The starting design is an 83-residue helical minibinder set against leucyl/phenylalanyl-tRNA--protein transferase from Candidatus Marinarcus aquaticus. All structures and binding effects described here are computed, and none has been measured.

Target sequence: MQFEYALLDFKELHVSKKVQSLLDKHTFTLVKNERFEEVIQQINGYHKDSWLLPQYTQILKTLFKTPSRDFELCSFELIEKKSNQLIAGELGYCIGKTYTSLTGFFKKEAQYNNCGKLQLVMLAHYLEQHDFDLWNLGHACMSYKIDLGAKVYQREAFLKRWFKAII

Starting design: MPDDFPGGLYGFLFRILDILSDLKNASKKNPDTARKILDKLEDVLREMKEETDDDDEKEVIEFAIRFLEEMRPDLDERERRRR

Backbone model:
């Protein structure tokens, strides 16, 4: 049972100067559900000891192929426009007006420095533009979530927010 | 900077259980959605159990199936209470 949640309210999004510079160049685009299989493949290669093992992806593929009005498993893809290459991405799920991140990856080559953070910022913009109420970033154990502008909620406060957003 | 958990089969199981827990919590508003997803997940889990030769994998898959089975009575009860 999870007791602490990192939640992002989109008005509190923090965009660093380096990420803002990348946004202003318009070199990348964020797309949804266009490269689900490639995102899984990259996540498996990114995490040496990943929970998303190839032999277990069938469950996620089933969820991805069967969206419903109230639940959708999603992939998000940061694509470099000129090369059409997948640079960063993640899996998550939507319930009502909530989005929850599961796992992701980003390319570590120097030319793609800060693209992991760029993907997160562009996803925050996407979620806000599509009237999502909150982004559940999961466990509050990693500093990048706080750097993005997320705040830590105890389970009771989280559930109060979450139940309102899933209607 | 993805949020990642322990690797391997147990890490995968915990992530699936997290999704199921969120669906259980949401079922007060959308029990039909939760039940449809449970049905699909159970079918896949049973297929994986039949296809694996690894006893440890079978045991973990059986644990996930039992978790789903324990959720069904609660979801069926919530659906009846809607009308």
């Amino acid at each position: 049972m999870q007791f602490e949640y990192a939640l992002l309210d989109f008005k509190e999004l923090h965009v660093s100067k380096k990420v803002q510079s990348l946004l202003d160049k318009h070199t990348f685009t964020l797309v949804k559900n266009e490269r689900f299989e490639e995102v899984i493949q990259q996540i498996n290669g990114y995490h040496k000891d990943s929970w998303l093992l190839p032999q277990y992806t069938q469950i996620l593929k089933t969820l991805f192929k069967t969206p419903s009005r109230d639940f959708e498993l999603c992939s998000f893809e940061l694509i470099e426009k000129k090369s059409n290459q997948l640079i960063a991405g993640e899996l998550g799920y939507c319930i009502g007006k909530t989005y929850t991140s599961l796992t992701g990856f980003f390319k570590k080559e120097a030319q793609y420095n800060n693209c992991g953070k760029l993907q997160l910022v562009m996803l925050a913009h996407y979620l806000e533009q599509h009237d999502f109420d909150l982004w559940n970033l999961g466990h509050a154990c990693m500093s990048y979530k706080i750097d993005l502008g997320a705040k830590v909620y105890q389970r009771e406060a989280f559930l109060k927010r979450w139940f309102k957003a899933i209607i | 900077m993805p949020d990642d958990f322990p690797g391997g089969l147990y890490g995968f199981l915990f992530r699936i259980l997290d999704i199921l827990s969120d669906l259980k919590n949401a079922s007060k508003k959308n029990p039909d959605t939760a039940r449809k997803i449970l049905d699909k997940l159970e079918d896949v889990l049973r297929e994986m159990k039949e296809e694996t030769d690894d006893d440890d994998e079978k045991e973990v898959i059986e644990f996930a199936i039992r978790f789903l089975e324990e959720m069904r009575p609660d979801l069926d009860e919530r659906e009846r209470r809607r009308r």

The binder's N-terminal loop lies along target F106, H139 and Y144, and its G7 and G8 make backbone hydrogen bonds with target D49 and S50. Helix 1 faces a largely aromatic surface: F12 meets target W51, Y56 and I59, I19 meets target F71, Y93 and L102, and D22 hydrogen-bonds to target Y93. Helix 2 rests L41, V44, L45 and M48 against the target helix bearing I59 and L63.

The first step combines D18N, I37M and E57V, and its predicted outcome is a loss of binding to the target. Originally, D18 in helix 1 grazes target Y93, I37 in helix 2 contacts target F71, and E57 in helix 3 contacts target Y56. The mutations remove negative charge and make a branched side chain flexible, but the variant cannot be placed reliably, so the cause stays open.

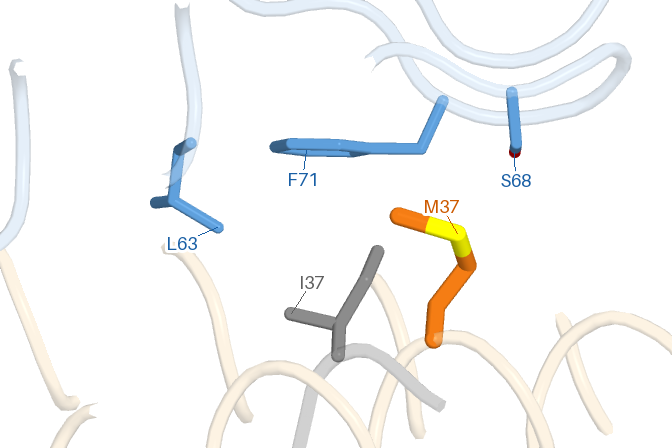
Binder I37M, with the old side chain in gray, the new one in orange and target L63, S68 and F71 in blue. Each close-up shows one of several predicted models, with close polar atoms joined by dashes; the text goes by what most predictions agree on, which may be fewer bonds.

With D3V, L23F and N25M, predicted engagement of the target wanes relative to the starting design. Binder D3 lies in the N-terminal loop at the edge of target L102, T103 and M142, while in helix 1, L23 meets target F71 and N25 meets target W162 and F163. The replacements add nonpolar surface without yielding a dependable complex, and their effects cannot be separated.

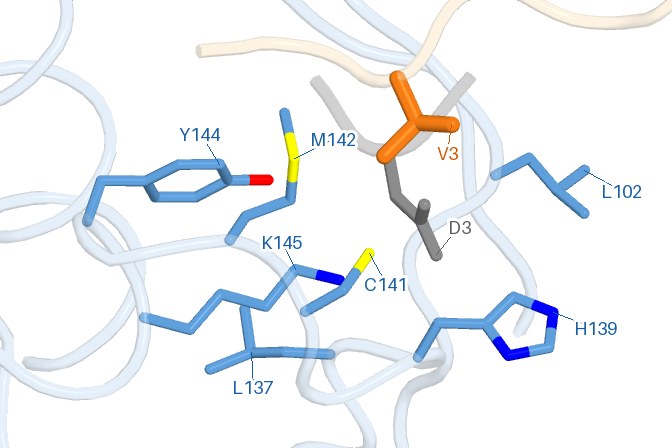
Binder D3V with target residues including L102, H139, M142 and K145.

Computed against the starting design, F12L is negative for binding. Leucine keeps this helix 1 position hydrophobic but gives up the broad ring that lies against target W51, Y56 and I59. No clear binding mode emerges, which suggests that the site needs the size or flat face of phenylalanine.

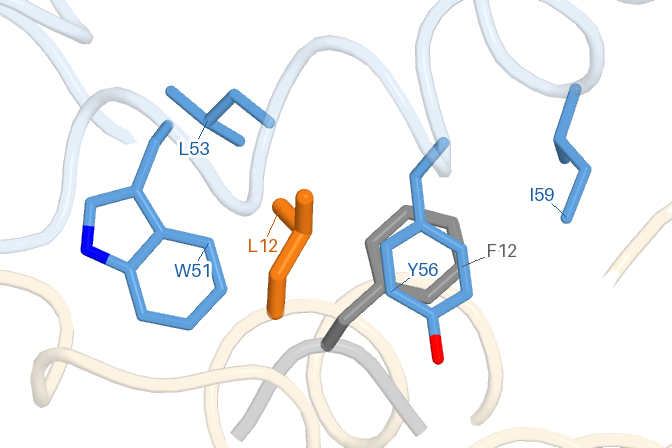
Binder F12L with target W51, L53, Y56 and I59.

F5L, I19L and D22E together are modelled as a probable impairment. Each looks conservative, yet binder position 5 loses the ring next to target H139, position 19 changes its branching against target F71, Y93 and L102, and the carboxylate that bonds to target Y93 moves out by one carbon. Any of these could spoil the fit, and the variant's placement is too uncertain to say which. The starting design remains the working design.

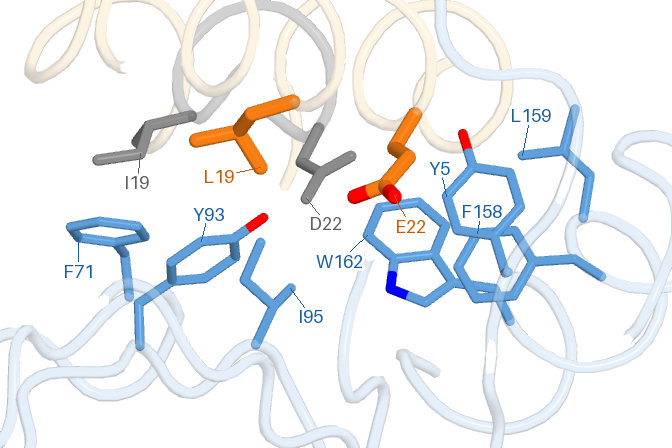
Binder D22E and I19L with target residues including F71, Y93, I95 and W162.

The predicted outcome of K29R, L41I and M48F is a large gain in binding. In helix 2, L41 contacts target L63, whereas I41 also reaches I59 and T62. Binder F48 keeps methionine's contacts with target Y56 and I59 and adds Q55. In the loop after helix 1, K29 lies against target I166 and I167, while R29 only brushes I167.

The binder's N-terminal loop also rearranges: G7 and G8 lose their backbone bonds, M1 trades target Y144 for Y46, P2 meets target F106, and D3 gains a backbone hydrogen bond to target T103. Fuller coverage of the target helix by a branched side chain and a rigid ring is a plausible explanation, though no mutation is tested alone. All three enter the working design.

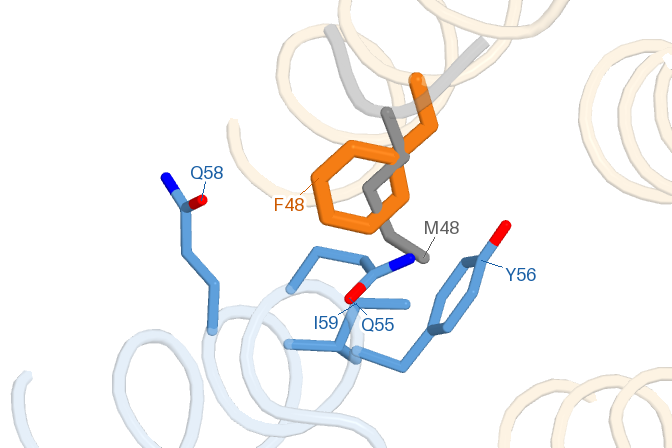
Binder M48F with target Q55, Y56, Q58 and I59.

Modelled engagement by the G8Q variant falls sharply. Glycine in the N-terminal loop hardly meets target W51, and glutamine does settle against it, but the binder shifts as a whole. Binder M1 and P2 leave target Y46, and P2 also leaves target G104, while new contacts such as a hydrogen bond from R15 to the backbone of target L102 apparently fail to compensate. The loop may depend on glycine's small size or backbone freedom.

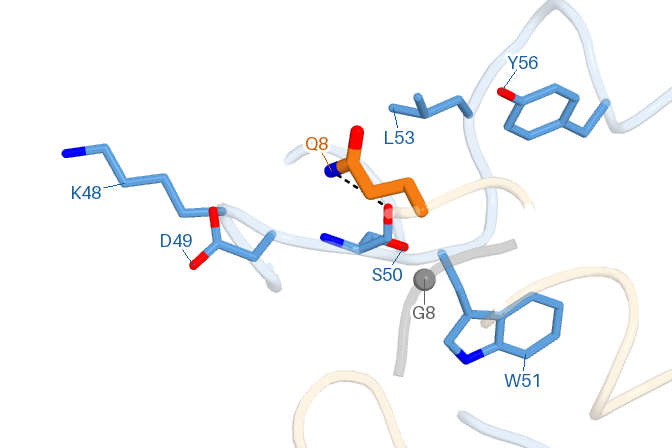
Binder G8Q with target residues including D49, S50 and W51.

Set against the working design, K40H is computed to be strongly negative for binding. K40 in helix 2 lies against target T62, and with histidine there is no trustworthy arrangement to inspect. A short, rigid, mostly neutral ring probably substitutes poorly for lysine's long chain and charged tip.

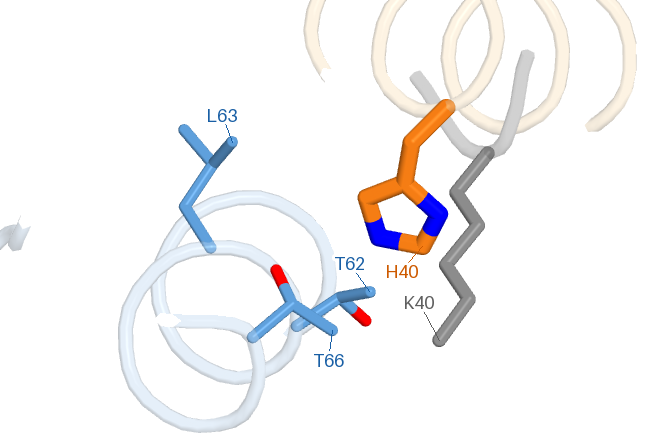
Binder K40H with target T62, L63 and T66.

For N25L, the prediction is a probable and severe impairment. Asparagine in helix 1 contacts target F163, and leucine adds target W162, as a nonpolar side chain beside aromatic rings might be expected to do. That local change does not explain the result. The cost may lie in the binder's distant N-terminal loop, where M1 moves from target Y46 to L120 and Y144, P2 leaves target G104, and D3 bonds to target T103 through its side chain instead of its backbone.

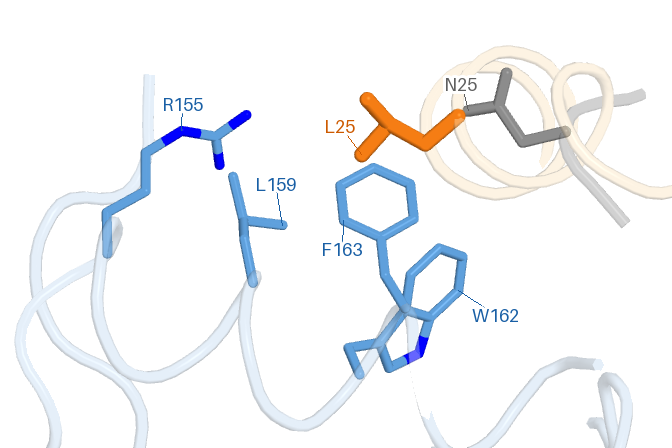
Binder N25L with target R155, L159, W162 and F163.

The computed outcome of T33S is a gain in binding. Threonine, early in helix 2, skims target S68, and serine skims both S68 and D70. Elsewhere, binder F5 gains target L60 and I37 gains target F71, while R15 leaves target L102 and N30 loses a hydrogen bond to target D70. Dropping a methyl group while keeping the hydroxyl may let the binder settle better beside this polar loop, although such light contacts make the reason uncertain. T33S is carried forward.

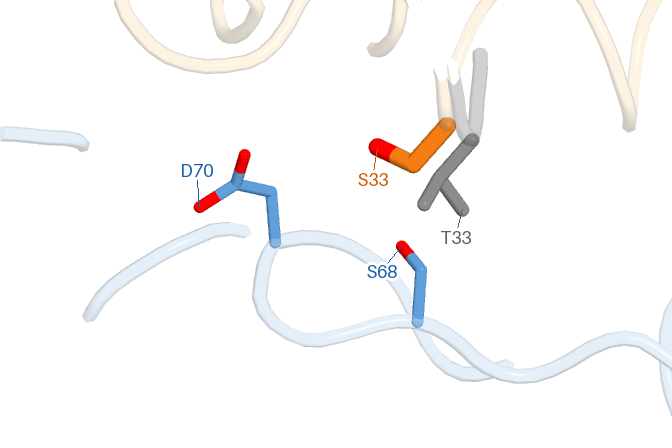
Binder T33S with target S68 and D70.

With D4K, L23I and N30D, predicted engagement intensifies. Binder position 4 keeps its contact with target H47 but releases S50, position 23 stays on target F71, and position 30, already at the fringe of target D70, now also approaches R69. Binder D22 gains packing against target Y93 and I95. A better seating of helix 1 or a more suitable distribution of charge could be responsible, but the credit belongs to the set, and all three join the working design.

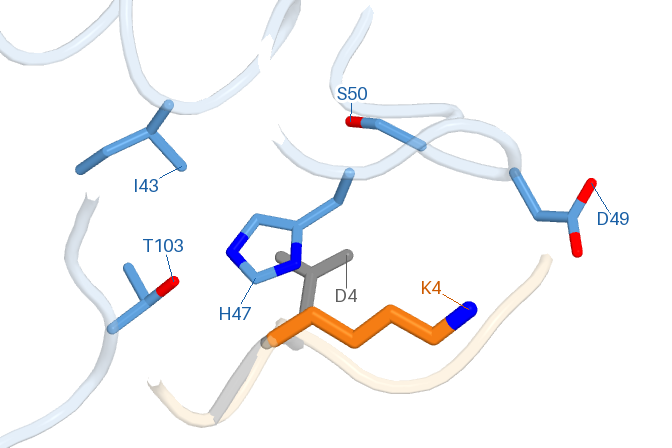
Binder D4K with target residues including H47, D49 and S50.

Computed against this new working design, D30I is strongly negative for binding. The loop aspartate sits loosely by target R69 and D70, whereas isoleucine turns to the nonpolar target I166. Nearby, binder A26 and K28 gain target W162 and F163, respectively, but D3 loses its backbone bonds to target H47 and T103, and K4 leaves H47. The new hydrophobic contact seems to come at the expense of the far end of the interface.

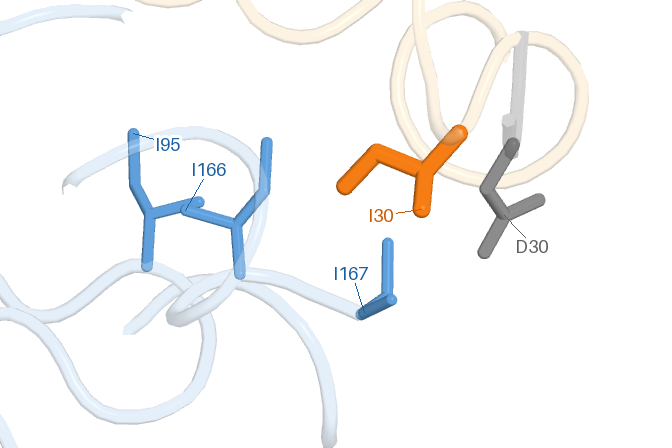
Binder D30I with target I95, I166 and I167, the old binder laid onto the new pose.

K40V is modelled as a probable impairment, and a large one. Lysine, which at this stage lies against target T66, gives way to a short, branched side chain less suited to a helix, and the variant finds no convincing position. Since histidine also fares badly here, lysine's reach, flexibility or charge is likely to matter.

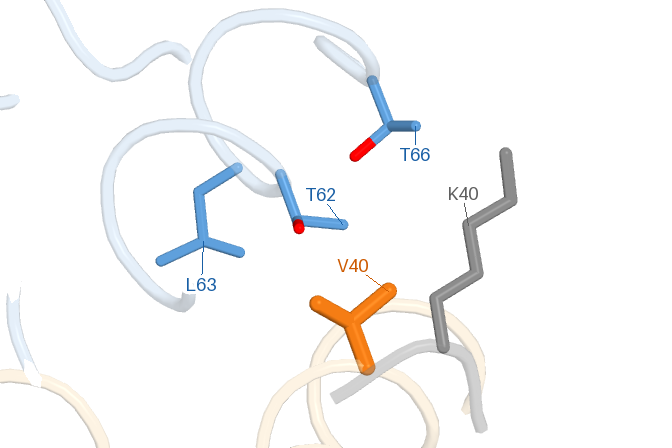
Binder K40V with target T62, L63 and T66.

The expected outcome of L20W is a large loss of binding. Leucine in helix 1 makes only glancing contact with target L63, but a light contact need not mean there is room to fill. The bulky indole may crowd the interface or the binder's own helices, though the modelled complex is too uncertain to show either.

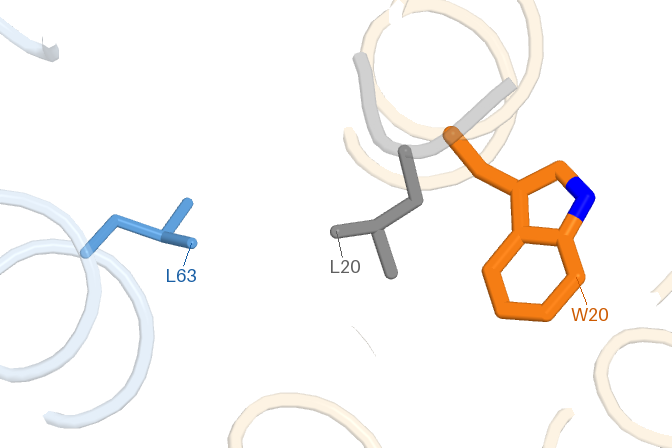
Binder L20W with target L63.

Predicted engagement by the F12R variant drops steeply. Phenylalanine is surrounded by target W51, L52, Y56, I59 and L60, of which arginine retains only L52 and Y56. Binder D3 also loses its backbone bonds to target H47 and T103 and its salt bridge with target K145, while R15, I16 and I19 pick up contacts. A charged group is costly to bury, and together with F12L this points to a preference for a large, nonpolar ring.

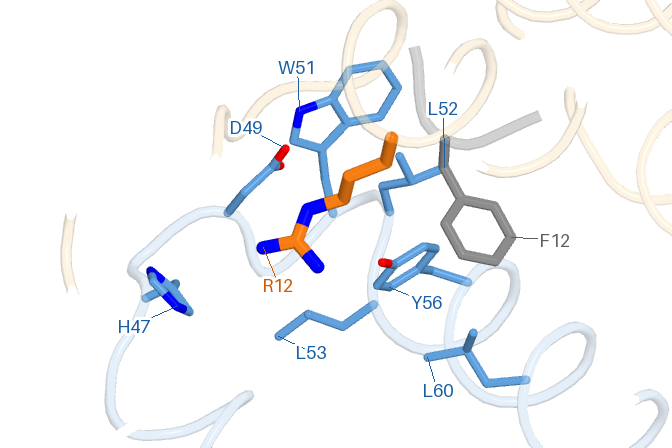
Binder F12R with target residues including W51, L52, Y56 and L60.

Compared with the working design, I19Y is computed to be far worse for binding. Isoleucine fits among target F71, Y93 and L102, where tyrosine would have to accommodate both a ring and a hydroxyl. Crowding is a reasonable inference, but the variant has no well-defined placement to confirm it.

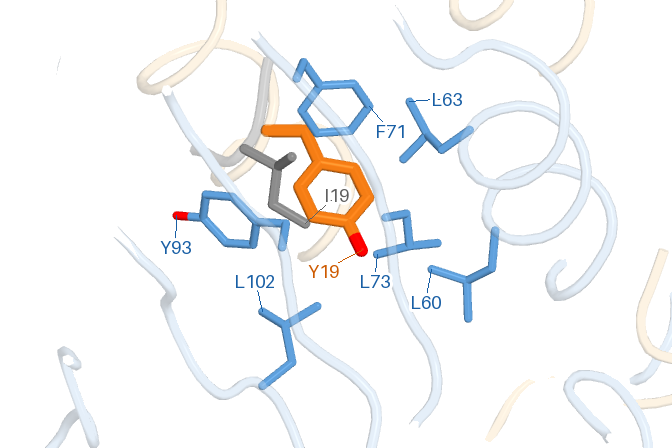
Binder I19Y with target residues including F71, Y93 and L102, the variant laid onto the earlier design's pose.

For G8Q, S21D and D22L together, the prediction is a probable, severe impairment. Binder G8 lies just within reach of target W51, S21 has no consistent partner, and D22 hydrogen-bonds to target Y93 while resting against Y93, I95 and W162. Leucine cannot make that bond, but G8Q is already harmful alone in an earlier design. Without a reliable structure, the loss cannot be divided among the three.

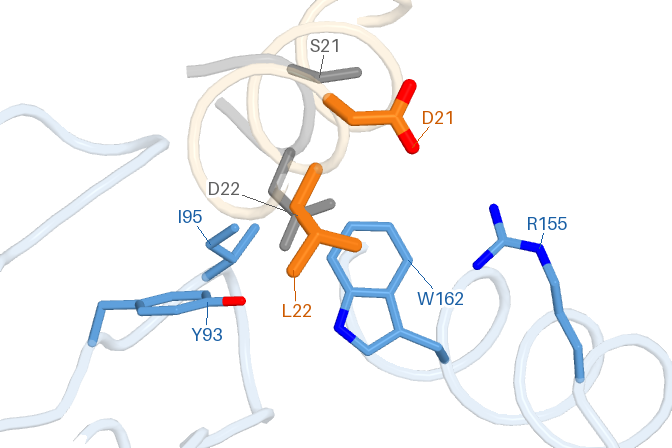
Binder D22L and S21D with target Y93, I95, R155 and W162.

The best design overall is the one reached in the tenth step, carrying D4K, L23I, K29R, N30D, T33S, L41I and M48F. It is predicted to bind far better than the starting design, and its interface is modelled with confidence.

Final design: MPDKFPGGLYGFLFRILDILSDIKNASKRDPDSARKILDKIEDVLREFKEETDDDDEKEVIEFAIRFLEEMRPDLDERERRRR

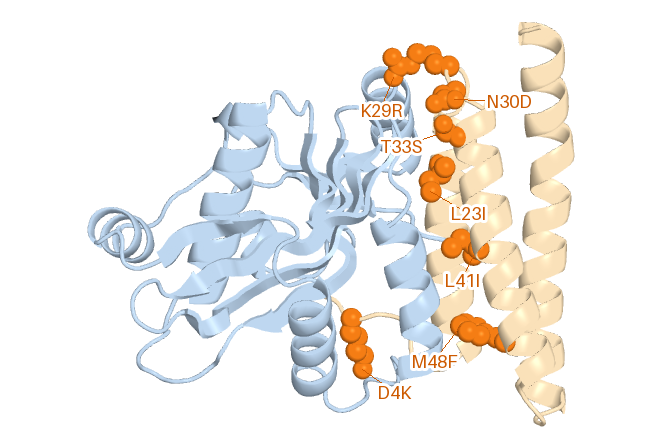
The whole final complex, with the target in pale blue, the binder in pale orange and the side chains that differ from the start as orange spheres.

The predictions favor a binder with a closely fitted hydrophobic center. On helix 1, this means phenylalanine at 12 for the site around target W51 and Y56, and compact aliphatic residues at 19 and 23 beside target F71. On helix 2, the favored combination includes isoleucine at 41 and phenylalanine at 48, covering the target helix from Q55 to L63, with a long, flexible lysine at 40.

Around that center, the favored design keeps polar contacts: D22 bonds to target Y93, E57 to target Y56, and R29 pairs with target D70, with a small serine nearby at 33. Its N-terminal loop retains glycine at 8 and is held by P2 against target Y46, G104 and F106, and by D3 at target H47, T103 and K145. The predictions argue against a smaller or charged residue at 12, bulky rings at 19 or 20, shorter side chains at 40, and hydrophobic replacements at 25 or 30, where a local contact is gained as the N-terminal loop loses backbone bonding to the target.